Tuning a minibinder against Glycoprotein 24A

The target is Glycoprotein 24A from Dictyostelium discoideum.

Target sequence: MVDLKITLVNEDGESTISGKGHPLPAPLIFPPIYIFRFTQYQTEGKLWDKNEFQIKSGKIEFDGEEYDIPESKGTWSKDDEENAIDVNLHLFRPPEKFFPKN

Starting binder sequence: MSEEGRREVRRIKRQAVAALRIIGSDGPEPRREADEVIRRLEEISPDDPERAARLFERLAREAKSPDIRRNARDLAERVRRVIARQ

Structure prediction before any mutation:
């Protein structure tokens, strides 16, 4: 488990979640949804006040690598049983460097 | 069912809900369909993956949204793989 940070910009400004986490395997393809699980985290900004959000732009920083988030949509939710948070991003360009094919 | 299998079914259900919320953001009609599916999914225990598989298989045939139909086909296959490993 490594450092993971997601920065999202919407109409309310910039919001972040940062901590320790990883991408989950087997993203959904229809629509393309990439899931980032945080097990330790700190949040900032107003975007996290809603469970569903529009994204004007953003950035994912994972294990020293970056992926720019284009205009998109997302959701987030808590997994109380595993004490984790999932951030789910609808991305038409896959962040394949975070999701190895093999 | 094993603990690993139960956890995997829970993960599949959480992925399904995430997809449904994104699909439902496209307008009021997709929202209504997505919300109904979410309600039904939330009633199904991770210990009863056969019910989840049957729901996804029905959605793959009958859902009005093409995105729901395609995701349901994939999600049904994933749940069926968990069942087969038990």

All structures and binding effects here are computed predictions that only experiments could confirm.

Candidate 1. The mutation p.Arg11Gln lies in binder helix 1, and the predicted interaction with the target benefits. The arginine has no steady partner, and the glutamine only brushes target Leu24, Arg37, Asp79 and Asp86. These contacts do not explain the gain, though removing a positive charge near target Arg37 may help. This candidate replaces the starting design as the reference, on which further mutations are made.

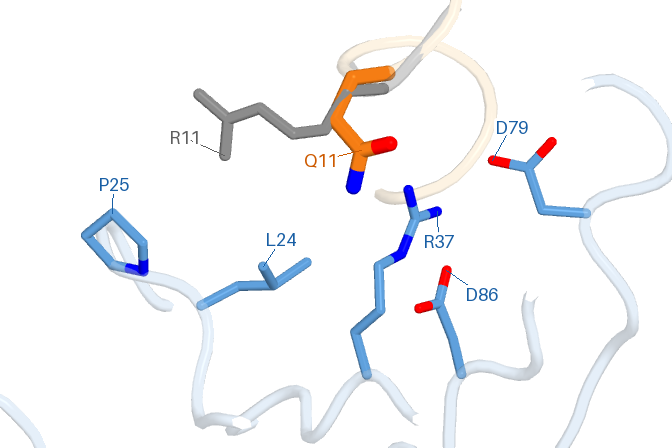
Binder p.Arg11Gln, with the old side chain in gray, the new one in orange, and target Leu24, Arg37, Asp79 and Asp86 in blue. Here and below, any dashes link polar atoms that lie close in one sampled model; a bond that most other predictions lack is treated as absent in the text.

Candidate 2. In helix 4, p.Arg78Gln is predicted to make the binder less potent than the reference. The arginine hydrogen-bonds to the backbone of target Ala26 and Pro27, whereas glutamine merely grazes target Leu28. The shorter side chain probably cannot reach that loop backbone, and new packing of binder Asn71 against target Ile29 does not compensate.

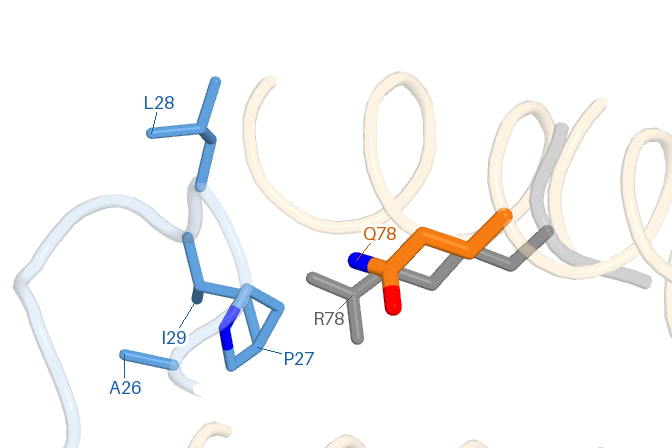
Binder p.Arg78Gln beside target Ala26, Pro27 and Leu28.

Candidate 3. For p.Arg14Val, p.Arg31Lys and p.Asp67Glu, in helices 1, 2 and 4, the computed outcome is a large loss of target engagement. In the reference, binder Arg14 forms salt bridges with target Asp79 and Asp86, binder Arg31 pairs with target Glu52, and binder Asp67 rests on target Phe30. The variant cannot be placed reliably on the target, and no single mutation can be blamed.

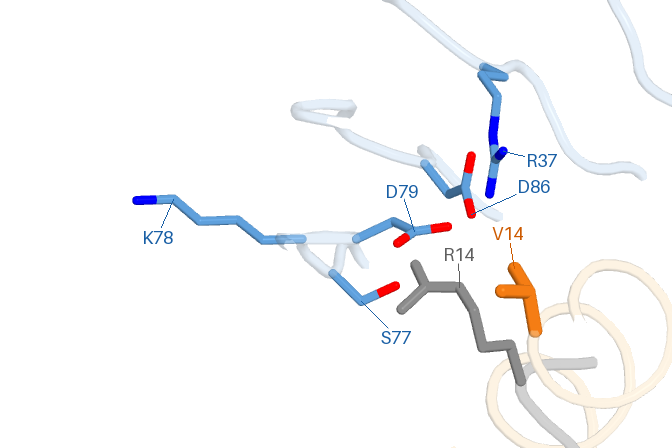
Binder p.Arg14Val beside target Arg37, Asp79 and Asp86.

Candidate 4. Carrying p.Ala18Phe in helix 1, the modelled complex appears far less stable than the reference. The alanine's methyl group sits against Asn88 on a target strand, and with phenylalanine no dependable binding mode emerges. The helix likely lies too close to the sheet here to admit a ring.

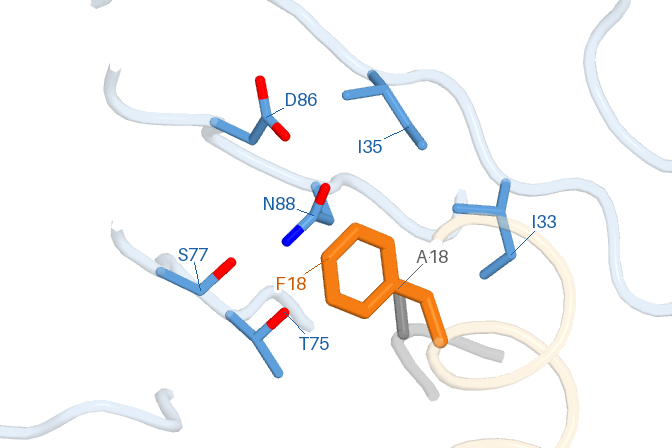
Binder p.Ala18Phe among target Ile33, Ile35, Thr75 and Asn88.

Candidate 5. Combining p.Gln11Arg and p.Ala18Leu in helix 1 with p.Arg31Tyr in helix 2 is predicted to be highly unfavorable for binding. The set undoes the earlier gain, enlarges the side chain facing target Asn88 and removes the charge that pairs with target Glu52. Any of these could contribute, and the variant's position on the target is uncertain.

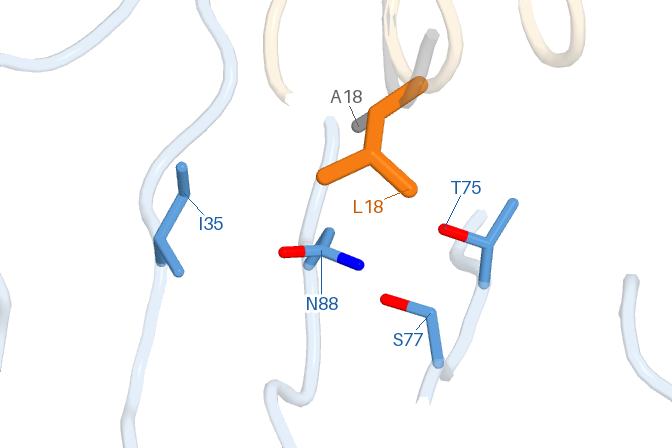
Binder p.Ala18Leu among target Ile35, Thr75, Ser77 and Asn88.

Candidate 6. When p.Asp26Gln, in helix 1, is set against the reference, its predicted binding is inferior. The aspartate's salt bridge to target Lys73 gives way to a faint touch, suggesting that the negative charge matters. Binder Arg21 also stops packing against target Asn51 and Glu52.

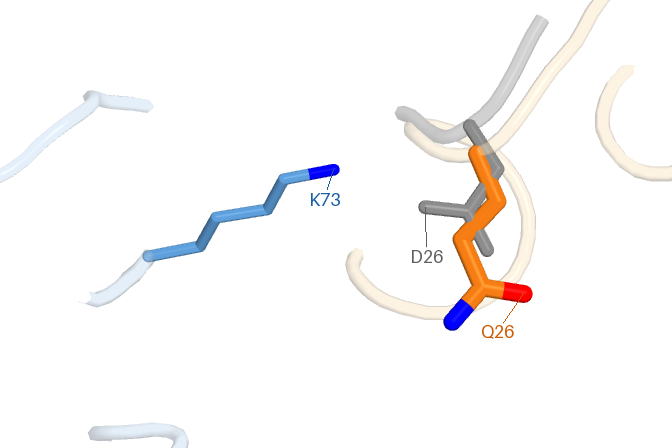
Binder p.Asp26Gln beside target Lys73.

Candidate 7. With p.Asn71Lys in helix 4, the modelled interaction suffers. Asparagine lies against target Phe30 and hydrogen-bonds to its backbone, while lysine moves these contacts to target Pro31. Binder Arg21 also loses its packing with target Asn51 and Glu52. Giving up the hold on target Phe30 without a substitute may account for the loss.

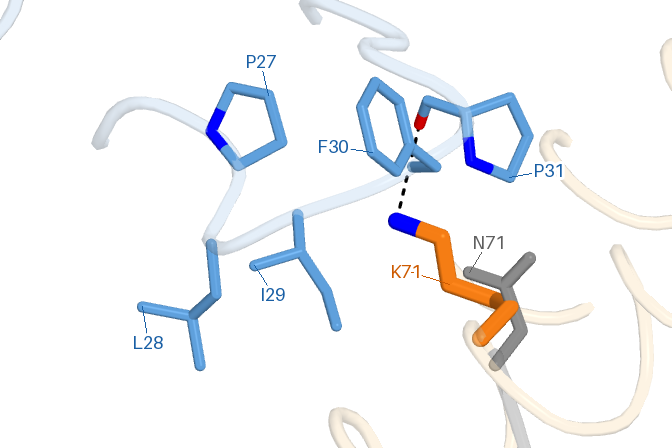
Binder p.Asn71Lys beside target Ile29, Phe30 and Pro31.

Candidate 8. In helix 1, p.Ile22Gly is expected to leave the binder much less potent than the reference. Isoleucine covers target Ile33, Thr75 and His90, but glycine scarcely reaches target Lys73 and His90, and binder Arg21 loses contact with target Asn51 and Glu52. Glycine probably costs both buried nonpolar surface and helix stability.

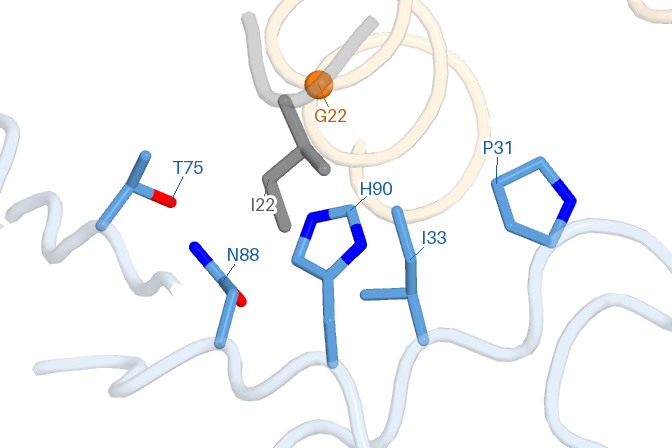
Binder p.Ile22Gly among target Ile33, Thr75 and His90.

Candidate 9. The predicted outcome of p.Arg14Leu, in helix 1, is a loss of engagement. Although close to the like-charged target Arg37, the arginine forms salt bridges with target Asp79 and Asp86 and hydrogen bonds to target Ser77 and the Lys78 backbone. Leucine keeps only the packing against Asp79, apparently too little by itself to replace that polar network.

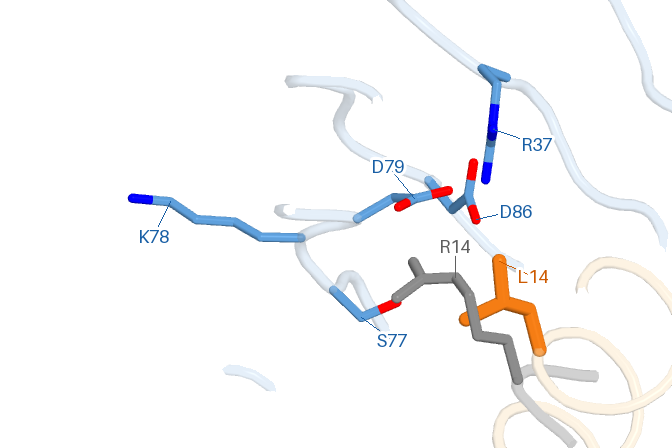
Binder p.Arg14Leu beside target Ser77, Lys78, Asp79 and Asp86.

Candidate 10. Carrying p.Arg7Asn in helix 1 with p.Arg70Gln and p.Arg78Lys in helix 4, the computed complex appears far less stable than the reference. The original arginines respectively pair with target Glu82, lean on target Phe30 and bond to the backbone of target Ala26 and Pro27. No trustworthy arrangement emerges, so keeping a positive charge at binder position 78 does not rescue this combination.

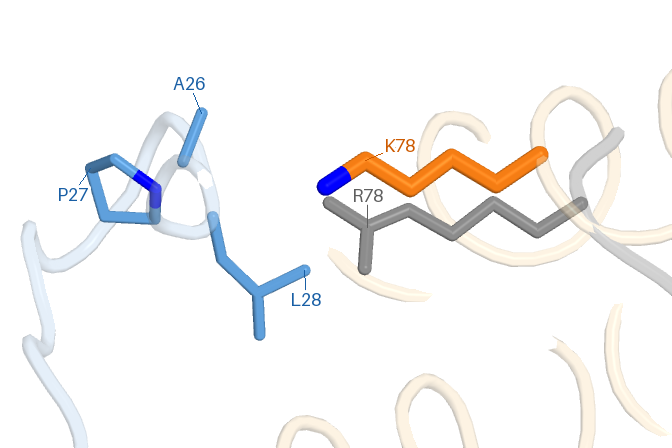
Binder p.Arg78Lys beside target Ala26, Pro27 and Leu28.

Candidate 11. Together, p.Arg7Tyr, p.Ile22Leu and p.Ile23Thr, all in helix 1, are unfavorable for predicted binding. Tyrosine packs against target Glu82 in place of a salt bridge, and threonine hardly meets target Pro31, where isoleucine rests. Leucine retains target Ile33 and Thr75 but trades His90 for Lys73 and Gly74. Among other shifts, binder Arg21 loses target Asn51 and Glu52. The individual effects cannot be separated.

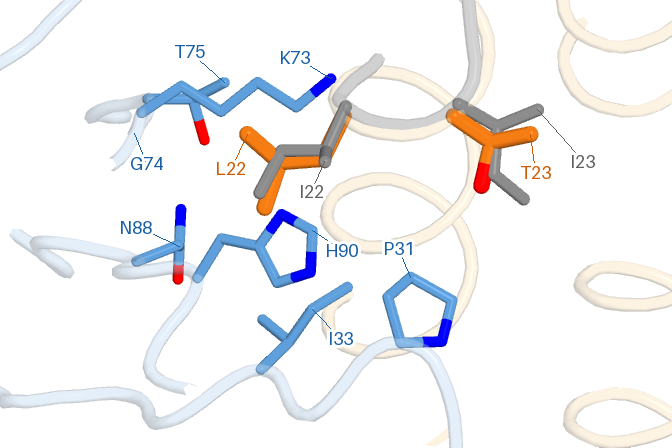
Binder p.Ile22Leu and p.Ile23Thr among target Pro31, Ile33, Thr75 and His90.

Candidate 12. Set against the reference, a variant with p.Arg10Leu and p.Ala18Val in helix 1 and p.Asp67Ser in helix 4 shows far inferior computed binding. It removes the charge that pairs with target Asp79 and Glu81, adds bulk facing target Asn88 and trims a side chain touching target Phe30. Its placement is too uncertain to show which matters most.

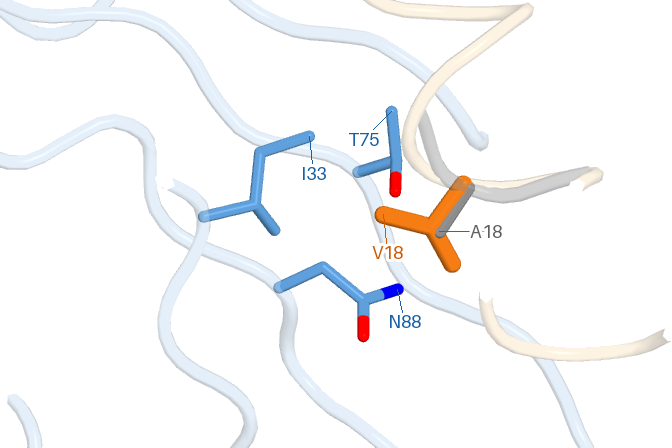
Binder p.Ala18Val, laid onto the reference pose, with target Ile33, Thr75 and Asn88.

Candidate 13. With p.Arg14Trp in helix 1, the predicted interaction suffers severely. Tryptophan cannot reproduce the arginine's salt bridges to target Asp79 and Asp86, and no convincing complex forms. Since leucine costs less, the large, rigid ring may also fit poorly.

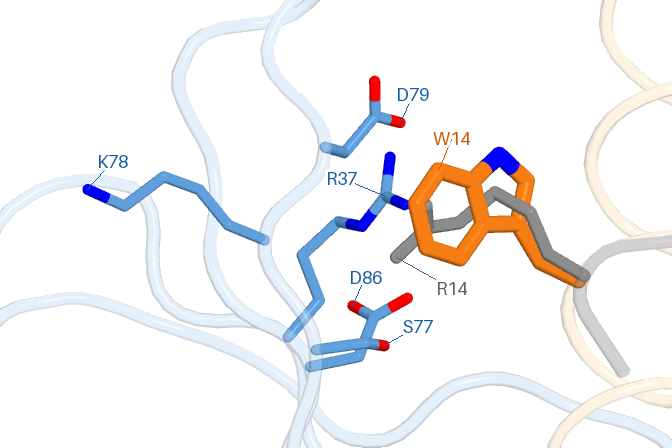
Binder p.Arg14Trp beside target Arg37, Asp79 and Asp86.

Candidate 14. In helix 1, p.Arg10Gln is predicted to render the binder far less potent than the reference. Arginine forms salt bridges with target Asp79 and Glu81, while glutamine finds no lasting partner. Binder Arg6 also loses its bridge to target Glu81, and binder Arg14 its bond to the target Lys78 backbone. A positive charge here seems to anchor this stretch of helix to the acidic loop.

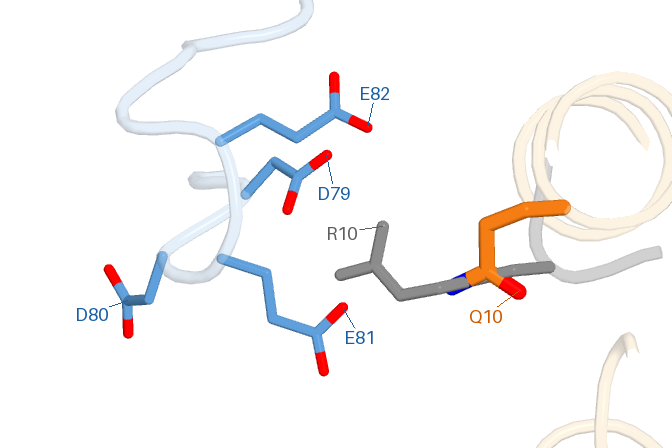
Binder p.Arg10Gln beside target Asp79, Glu81 and Glu82.

Candidate 15. The modelled outcome of p.Arg78Val, in helix 4, is a large loss of engagement. Valine's side chain cannot donate the hydrogen bonds that arginine makes to the backbone of target Ala26 and Pro27, and the binder finds no well-defined position. As with glutamine, the result suggests a need for a long donor.

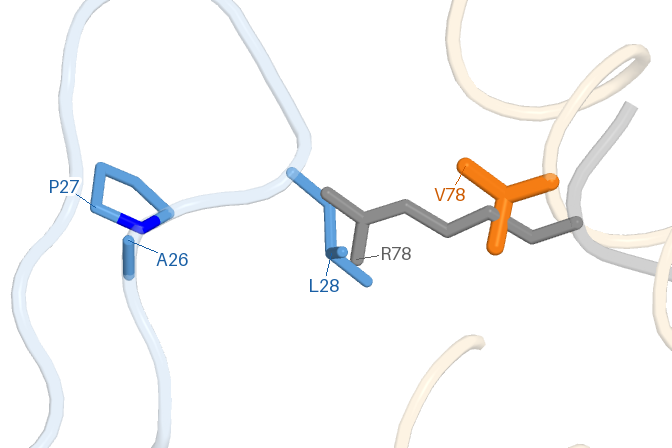
Binder p.Arg78Val beside target Ala26, Pro27 and Leu28.

Candidate 16. Carrying p.Arg14Met in helix 1 with p.Asn71Leu and p.Asp74Gln in helix 4, the predicted complex appears more stable than the reference. Methionine keeps only the packing against target Asp79, and leucine gives up the backbone bond to target Phe30. However, where binder Asp74 only skims the loop, glutamine packs against target Leu28 and hydrogen-bonds to the backbone of target Ile29 and Phe30. Binder Gln15 and Ala19 also gain packing against target Leu28 and Pro31, respectively. The new loop contacts may outweigh the losses, but no mutation here is tested alone. All three enter the reference.

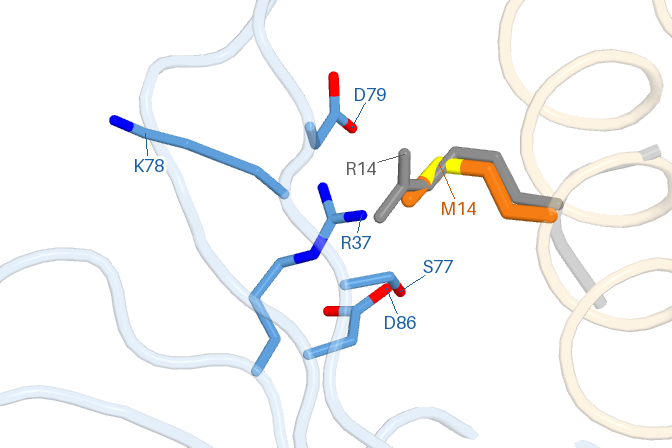
Binder p.Arg14Met beside target Arg37, Asp79 and Asp86.

Candidate 17. The combination of p.Arg10Leu and p.Ser25Glu in helix 1 with p.Leu75Tyr in helix 4 is computed to be strongly unfavorable for binding. In the reference, binder Arg10 pairs with target Asp79, Glu81 and Glu82, binder Ser25 hydrogen-bonds to target Lys73, and binder Leu75 grazes target Leu28. The variant has no reliable placement. Judging from candidate 14, losing the arginine could suffice, though the other mutations may contribute.

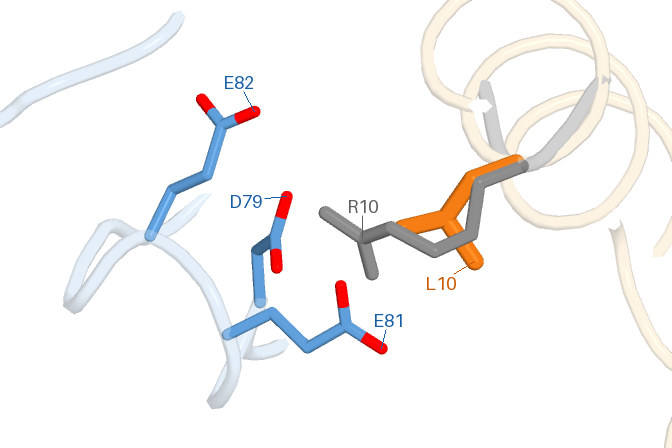
Binder p.Arg10Leu, laid onto the reference pose, with target Asp79, Glu81 and Glu82.

Candidate 18. When p.Arg21Gln, in helix 1, is set against the reference, its predicted binding is superior. The arginine lies against target Glu52 without forming a salt bridge. Glutamine keeps that contact and adds packing against target Thr75, perhaps because a shorter, neutral side chain settles more easily on the sheet. The mutation is carried forward.

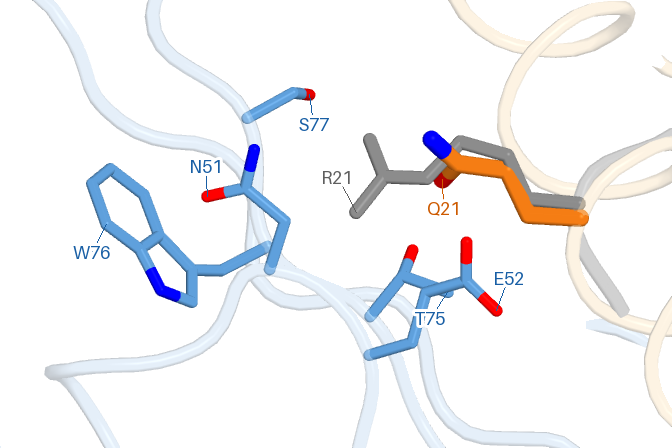
Binder p.Arg21Gln beside target Asn51, Glu52 and Thr75.

Candidate 19. With p.Ile22Ala in helix 1 and p.Arg70Phe and p.Arg78Val in helix 4, the computed interaction suffers greatly. In the reference, binder Ile22 covers target Lys73, Gly74, Thr75 and His90, binder Arg70 rests on target Phe30, and binder Arg78 bonds to target Ala26 and Pro27. No credible complex emerges, and because p.Arg78Val is already very costly alone, the other two mutations cannot be judged.

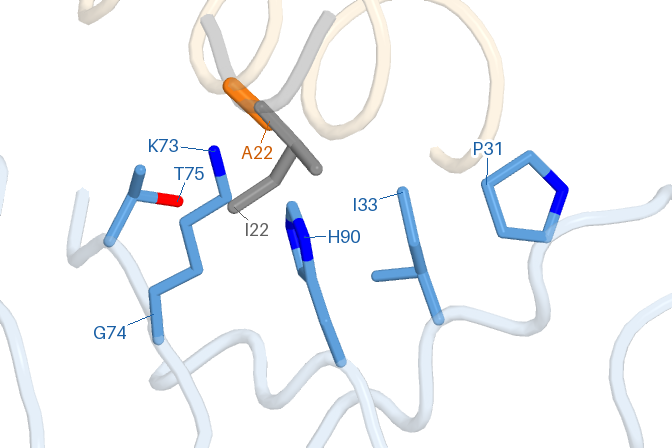
Binder p.Ile22Ala among target Lys73, Gly74, Thr75 and His90.

The best design overall is candidate 18, which carries p.Arg11Gln, p.Arg14Met, p.Arg21Gln, p.Asn71Leu and p.Asp74Gln. Its predicted binding is far better than that of the starting design, and its interface is modelled with confidence.

Final binder sequence: MSEEGRREVRQIKMQAVAALQIIGSDGPEPRREADEVIRRLEEISPDDPERAARLFERLAREAKSPDIRRLARQLAERVRRVIARQ

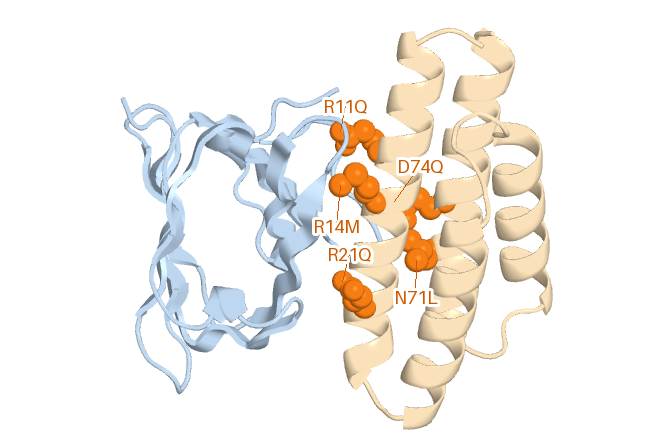
The whole final complex, with the target in pale blue, the binder in pale orange and the side chains that differ from the start as orange spheres.

The predictions favor complementary charges toward both ends of binder helix 1. Arg10, supported by Arg6, meets the target's acidic loop at Asp79 and Glu81, while binder Asp26 pairs with target Lys73. Between them, the target's sheet appears to suit a small residue at binder position 18, glutamine at 21 and a substantial hydrophobic side chain such as isoleucine at 22. Glutamine is also preferred to arginine at binder position 11.

Along the target loop from Ala26 to Pro31, the predictions favor side chains that can donate hydrogen bonds to the backbone: binder Arg78 and, probably, Gln74. Binder Met14, Leu71 and Gln74 are supported only as a set. The changes to avoid in the binder are neutralizing positions 10 or 26, adding bulk at 18, stripping the side chain from 22, shortening 78, and introducing leucine or tryptophan at 14 or lysine at 71 on their own.